Biochemist: The target is the anaerobic benzoate catabolism transcriptional regulator from Enhygromyxa salina: MDIEERPNWGPSEVELGRHLRQLRLDLSLGEEQVATRSGLQIEVIRALELGQHAADVDTLRSFAQALDMGLGELFTLWERQVLARRWGV

The starting nanobody, numbered sequentially along its chain, is: QVQLQESGGGLVQAGGSLRLSCAASGNILYILLMGWYRQAPGKERELVAGISYSGITKYADSVKGRFTISRDNAKNTVYLQMNSLKPEDTAVYYCAVLAVTSRPPLRLRDYWGQGTQVTVSS

Here is the predicted structure of the unmutated complex.
Amino acid sequence: MDIEERPNWGPSEVELGRHLRQLRLDLSLGEEQVATRSGLQIEVIRALELGQHAADVDTLRSFAQALDMGLGELFTLWERQVLARRWGV
Amino acid sequence: QVQLQESGGGLVQAGGSLRLSCAASGNILYILLMGWYRQAPGKERELVAGISYSGITKYADSVKGRFTISRDNAKNTVYLQMNSLKPEDTAVYYCAVLAVTSRPPLRLRDYWGQGTQVTVSS
């Protein structure tokens, strides 16, 4: 039974967006560079980073590819932040 | 939705060993954290051991050196090898995962198993 998750731009989408923005900034990439590399509209990049876009798998993969990483790597970098928050490590 | 299937609990004598397993299935894109929590009667639920996708582990001080956590990312399964068991390890053990589901919007969510009883007799 798949419980439909209604679109929700609450704390978890904002947290993901902040992670995406930080990854881009850590690599010294501009929003325009990521848009060009990913094929996403720059408005989508901005919305993703503000937690204002319901990301799907393909959108996140395109963003990650623009940063020269796979989707798994993107989540692994996020896990460091999550580990600190959940387990104090 | 994500489902957790736990196994491996039971009754064991002090000094014995048990191996817990927990398999996650369903609409899963990525499981960031997998782990085991326990709750004894009258006590709060506590983290026993956890492991991240990349293999970073955390153990409660009370189980370090006796318990080993591992995960098989291809099977979305986490294992807890419990050696040198003590009566104070008696509790209900809950598998927990922190996962991103594969259905949009992608979000990070906690999922919990039903729990499995571990009883260590003196």

Structural biologist: All structures and binding effects here are computed estimates, presumably reasonable, but not measurements.

Biochemist: Is Ser102Pro/Pro104Arg in the binder's CDR3 predicted to strengthen or weaken binding?

Structural biologist: Neither; predicted binding stays about the same, so the starting design stands. Arg104 keeps proline's contact with target Asp56 and adds a salt bridge, without evident benefit. Residue 102 only grazes target Val57 either way.

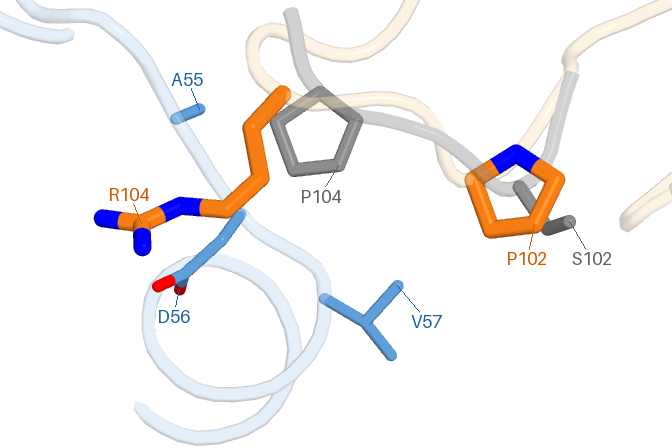
Ser102Pro/Pro104Arg, with old side chains gray, new ones orange, and target Ala55, Asp56 and Val57 blue. The close-ups each come from a single predicted structure, whose polar contacts are dashed; a bond that most other predictions lack is treated as absent in the text.

Biochemist: Summarise the consequence of Tyr53Trp/Arg103Ala.

Structural biologist: Predicted binding is essentially unaltered, and neither replacement is kept. CDR2 residue 53 hydrogen-bonds to target Glu79 through its backbone, which either ring allows. Residue 103 makes no lasting contact before or after.

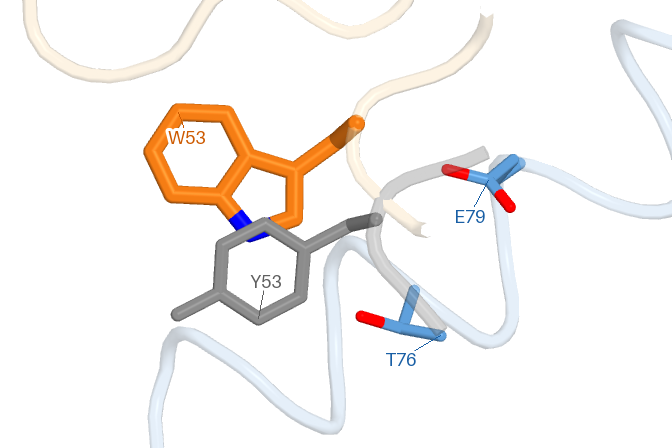
Tyr53Trp beside target Thr76 and Glu79.

Biochemist: How does Tyr30Trp, in CDR1, affect the bound state?

Structural biologist: The modelled bound state is stabilised, making this the best design so far. Tryptophan gives up tyrosine's hydrogen bond to target Thr76 but covers Gly72 as well as Phe75. Its broader ring plausibly suits the surface that glycine leaves open. The binder also shifts, bringing its Arg45 against target Pro7 and its Ala96 against target Trp9.

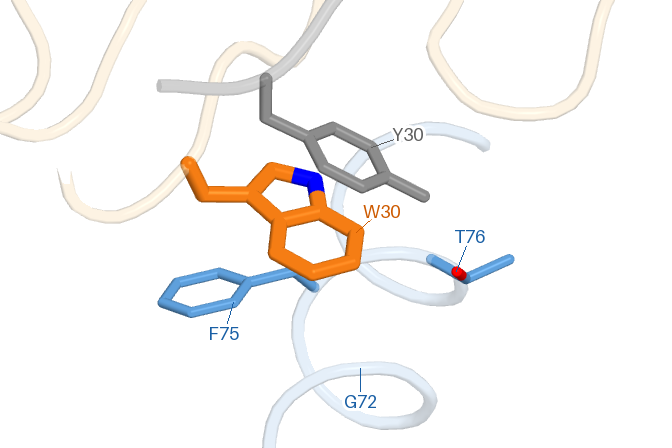
Tyr30Trp beside target Gly72, Phe75 and Thr76.

Biochemist: Would Trp30Tyr/Asp110Glu compromise that design's hold?

Structural biologist: Yes, the predicted hold loosens, so Trp30 stays. Tyr30 touches target Phe75 and Trp78 but leaves Gly72. In CDR3, Glu110 retains the salt bridge to target Arg86 while losing Asn8 and Trp9. The binder moves, and its Leu29 loses target Val57 and Phe75. Undoing the tryptophan may contribute.

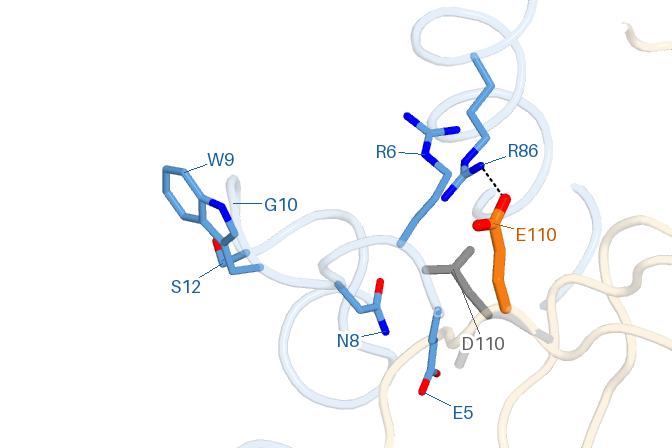
Asp110Glu beside target Asn8, Trp9 and Arg86.

Biochemist: True or false: Leu32Phe/Asp110Glu binds less tightly than the best design so far.

Structural biologist: False; it is predicted to bind more tightly, and both replacements carry forward. In CDR1, Leu32 touches only target Trp78, whereas Phe32 spans Phe75, Trp78 and Val82, a hydrophobic patch that should suit a ring. In a shifted pose, Glu110 forms salt bridges with both target Arg6 and Arg86. Neither replacement can take sole credit.

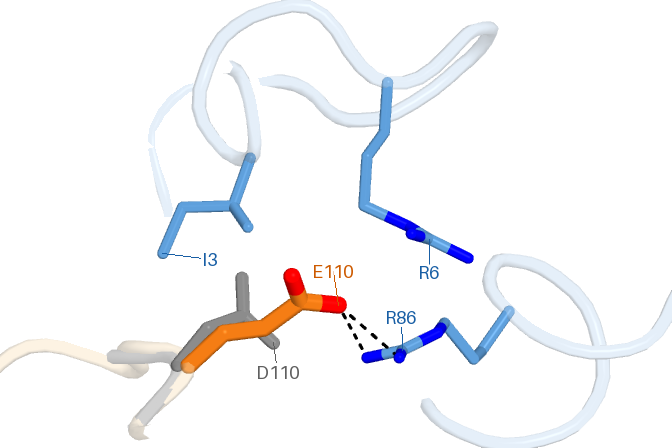
Asp110Glu beside target Ile3, Arg6 and Arg86, with the old binder laid onto the new pose.

Biochemist: Should Leu108Arg, in CDR3, strengthen or weaken binding?

Structural biologist: It is predicted to weaken it, so Leu108 stays. Both residues lie against target Trp9, Trp78 and Val82, with a backbone hydrogen bond to Ser12. The contacts don't explain the loss, though a charge may be costly among those hydrophobic neighbours.

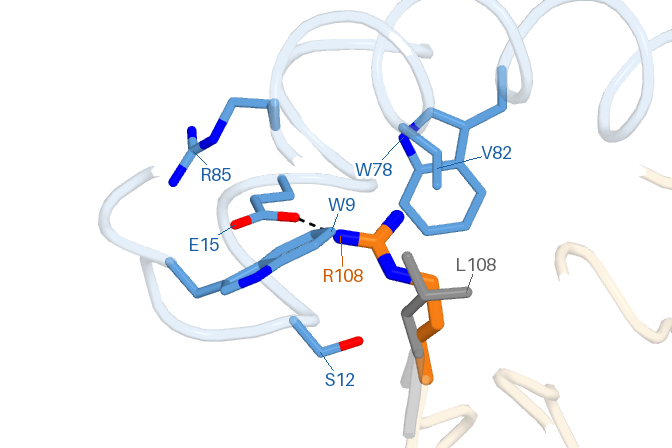
Leu108Arg beside target Trp9, Ser12, Trp78 and Val82.

Biochemist: What is the consequence of Lys58Gly, in CDR2?

Structural biologist: Greatly reduced predicted binding, so it is dropped. Lysine's long chain rests against target Trp87, which glycine hardly reaches. The binder shifts, and its Ser52 loses the hydrogen bond to target Glu79. Lysine probably braces this edge of the interface.

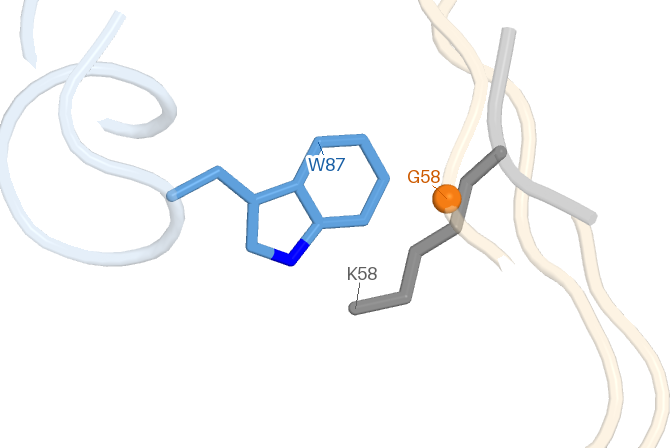
Lys58Gly beside target Trp87.

Biochemist: How would you characterise the impact of Phe32His/Ser52Pro?

Structural biologist: The modelled complex is strongly destabilised, and neither is kept. His32 retains target Phe75 and Trp78 but trades Val82 for Glu79. In CDR2, Pro52 touches target Leu83 and Trp87 but lacks serine's hydroxyl and loses the hydrogen bond to Glu79. Either change could be responsible.

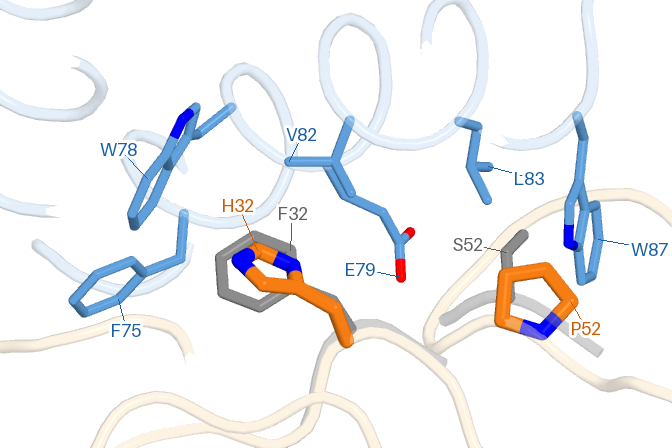
Phe32His/Ser52Pro beside target Phe75, Trp78, Glu79 and Leu83.

Biochemist: Would Ser52Thr/Leu108Val compromise the hold?

Structural biologist: Yes, severely in the prediction, so both are dropped. Thr52 preserves the bond to target Glu79 and adds contact with Trp87. The shorter Val108 keeps target Ser12 and Trp78 but loses Trp9 and Val82. Lost packing or threonine's extra bulk could matter.

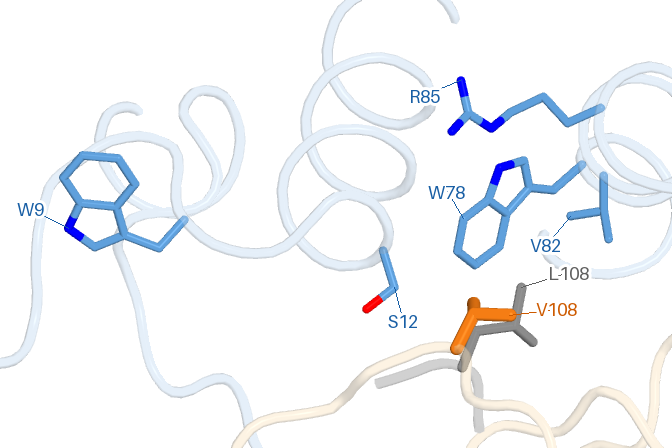
Leu108Val beside target Trp9, Ser12, Trp78 and Val82.

Biochemist: True or false: Ser52Thr/Pro105Phe binds less tightly than the best design so far.

Structural biologist: True, predicted binding is far weaker, and neither stays. Thr52 still hydrogen-bonds to target Glu79 but, in a shifted pose, no longer nestles against it or Leu83. In CDR3, Phe105 touches target Ala54 as proline does. Threonine is again a suspect, though not isolated.

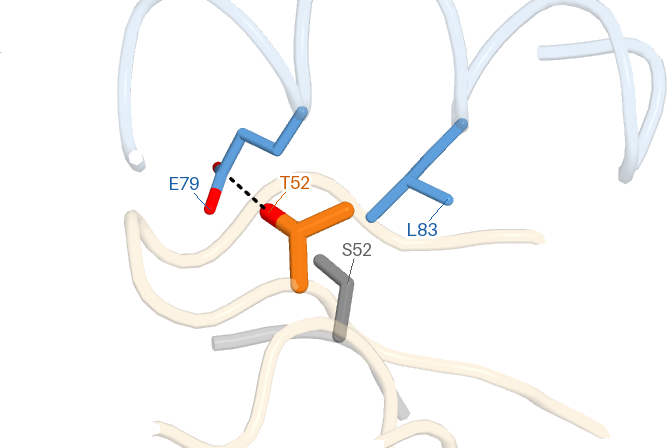
Ser52Thr beside target Glu79 and Leu83.

Biochemist: Is Leu98Ile/Pro105Thr, in CDR3, expected to strengthen or weaken binding?

Structural biologist: It is expected to weaken it, and is not kept. Ile98 contacts target Trp9 and Arg86, which leucine only brushes, and Thr105 adds target Ala55 to Ala54. Binder Pro104 loses target Asp56, but the contacts offer no clear explanation.

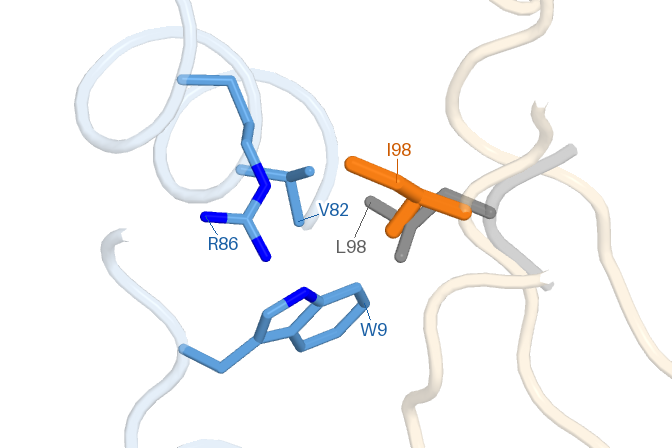
Leu98Ile beside target Trp9, Val82 and Arg86.

Biochemist: Summarise the effect of Tyr53Trp/Leu108Pro.

Structural biologist: Computed binding is about unaltered, so the best design so far stands. Trp53 preserves the backbone bond to target Glu79. Pro108 keeps target Trp78 and gains Pro11, while losing Trp9, Val82 and the bond to Ser12. Those lost contacts therefore seem dispensable here.

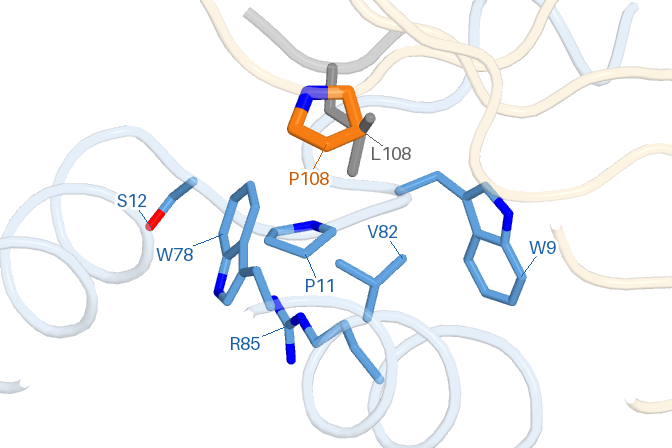
Leu108Pro beside target Pro11, Ser12 and Trp78.

Biochemist: What does Ser52Asn/Ser102Leu do to the bound state?

Structural biologist: It is predicted to destabilise it greatly, and is discarded. Asn52 keeps serine's contacts with target Glu79 and Leu83, and Leu102 now sits against target Val57. However, binder Leu29 loses Val57, and binder Ser54 loses its backbone bond to Glu79. Each larger side chain may displace a neighbour.

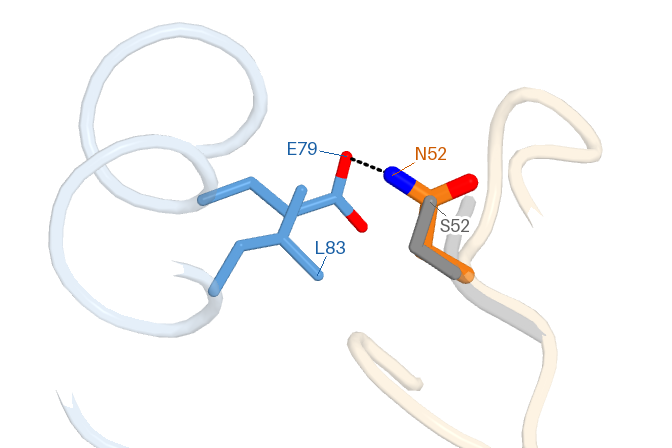
Ser52Asn beside target Glu79 and Leu83.

Biochemist: Would Trp30Tyr/Phe32Tyr loosen the hold?

Structural biologist: Unlikely; the predicted hold is similar, and Trp30 and Phe32 stay. Tyr30 exchanges target Gly72 for a hydrogen bond to Thr76. Tyr32 keeps the hydrophobic patch and hydrogen-bonds to the backbone of target Phe75, perhaps offsetting the smaller ring at 30.

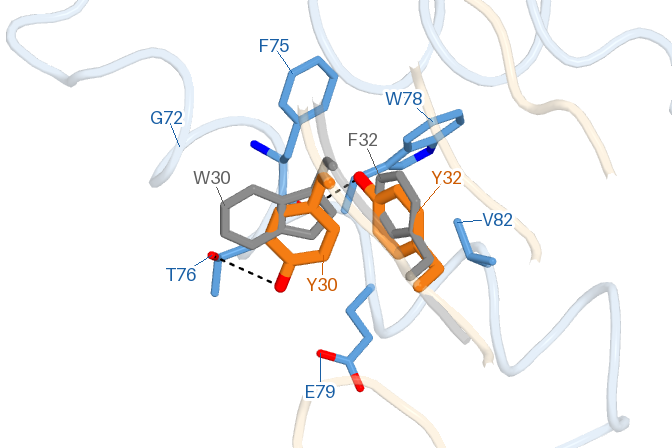
Trp30Tyr/Phe32Tyr beside target Gly72, Phe75, Thr76 and Trp78.

Biochemist: True or false: Leu33Ile/Arg109Glu binds less tightly than the best design so far.

Structural biologist: False; predicted binding tightens, and both carry forward. In CDR1, Ile33 keeps target Arg86 and Trp87 and adds Leu83, so its branching may fit this helix better. The pose adjusts, bringing binder Pro105 against target Glu13. Residue 109 has no persistent contact either way, though its charge reversal could act indirectly.

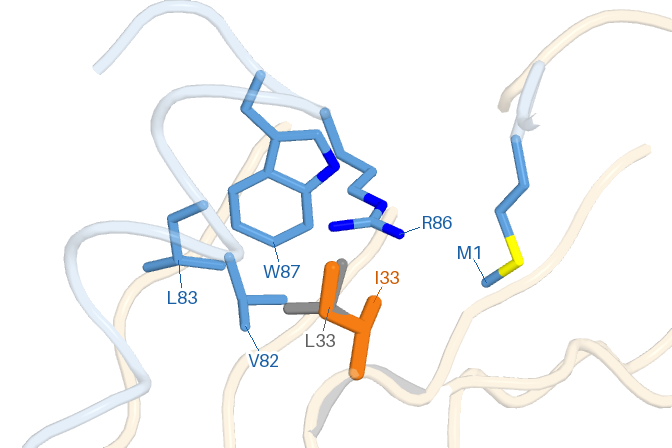
Leu33Ile beside target Leu83, Arg86 and Trp87.

Biochemist: Should Thr57Ser/Leu98Phe strengthen or weaken binding?

Structural biologist: It is predicted to weaken it, so neither is kept. CDR2 residue 57 only skims target Trp87 either way. Phe98 adds target Val82 to Arg86, while binder Pro105 loses target Glu13. The ring may disturb CDR3, but that is uncertain.

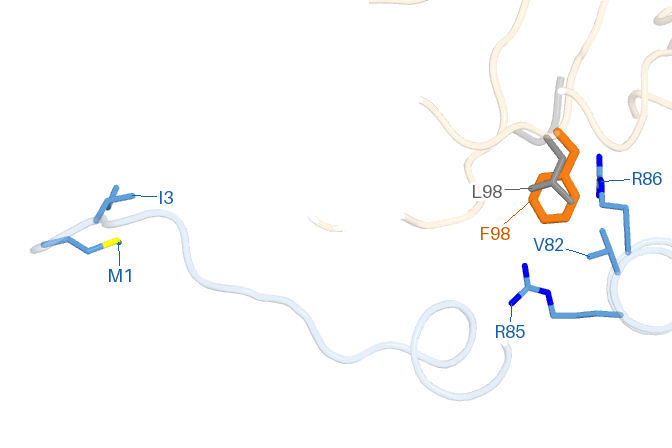
Leu98Phe beside target Val82, Arg85 and Arg86.

Biochemist: What is the consequence of Ile51Leu/Arg107Leu?

Structural biologist: Sharply reduced predicted binding; both are dropped. In CDR3, Arg107 lies against target Ser12 and forms a salt bridge with Glu13, whereas leucine holds neither. That seems the likelier cause, although CDR2 residue 51, which hardly meets target Trp87 in either form, could affect loop shape.

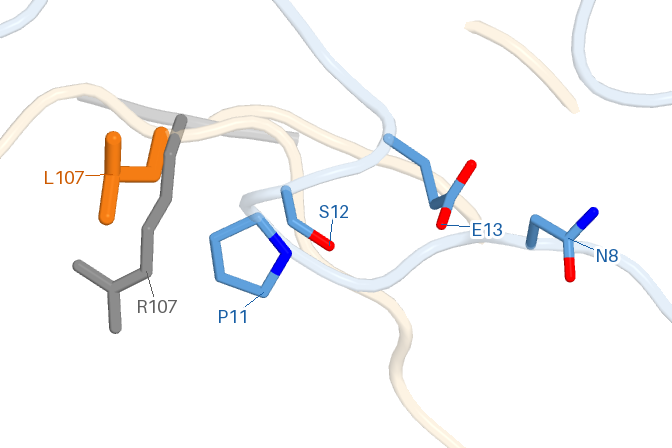
Arg107Leu beside target Ser12 and Glu13.

Biochemist: How does Pro104Phe/Pro105Ser affect the bound state?

Structural biologist: The modelled complex is strongly destabilised, so the prolines stay. Pro104 rests on target Asp56 and Pro105 on target Glu13 and Ala54, while their replacements make only glancing contact. Binder Leu106 also loses its backbone bond to target Ala55 and its packing against Asp56 and Val57. The rigid prolines may help position this loop.

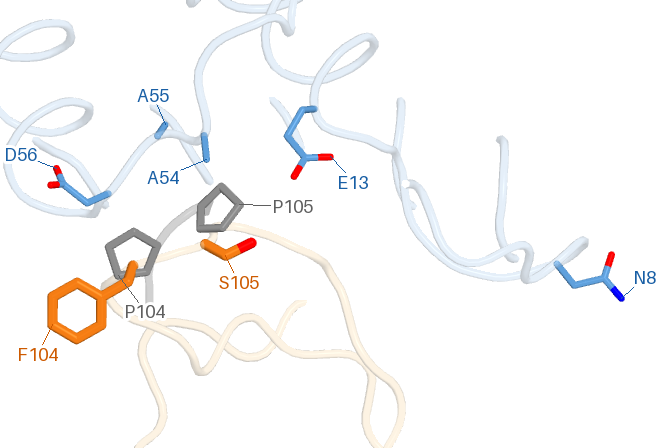
Pro104Phe/Pro105Ser beside target Glu13, Ala54, Ala55 and Asp56.

Biochemist: Which design is best overall?

Structural biologist: Tyr30Trp/Leu32Phe/Leu33Ile/Arg109Glu/Asp110Glu, which has a confidently modelled interface and is predicted to bind far better than the start: QVQLQESGGGLVQAGGSLRLSCAASGNILWIFIMGWYRQAPGKERELVAGISYSGITKYADSVKGRFTISRDNAKNTVYLQMNSLKPEDTAVYYCAVLAVTSRPPLRLEEYWGQGTQVTVSS

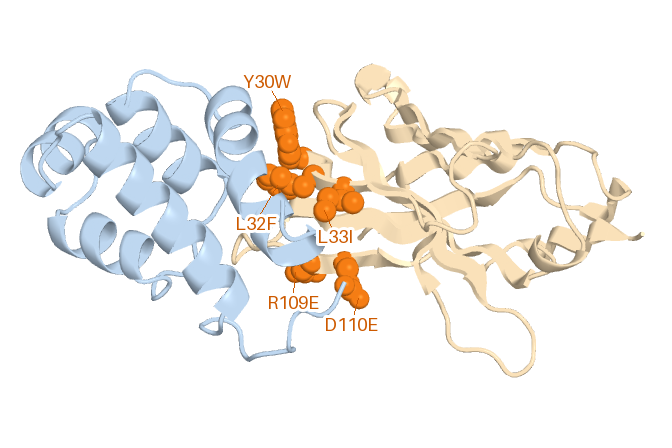
The final complex, with the target pale blue, the binder pale orange and side chains that differ from the start as orange spheres.

Biochemist: What does this target want from a binder?

Structural biologist: The predictions favour hydrophobic coverage of the target's helical face from Gly72 to Trp87. That means aromatic rings at binder positions 30 and 32, with tryptophan and phenylalanine roughly matched by paired tyrosines, and Ile33, whose benefit appears together with Glu109. In CDR2, they favour a small hydroxyl-bearing Ser52 beside target Glu79, and the long Lys58 against target Trp87.

In CDR3, they favour Pro105 and Leu106 along the target loop from Ala54 to Asp56, a positive Arg107 facing target Glu13, and a nonpolar residue 108 against target Trp78.

They argue most directly against glycine at binder position 58 and arginine at 108. Replacing binder Ser52, Leu98, Pro105 or Arg107 also looks unfavourable, although that evidence comes only from paired replacements. An added contact alone does not reliably improve predicted binding.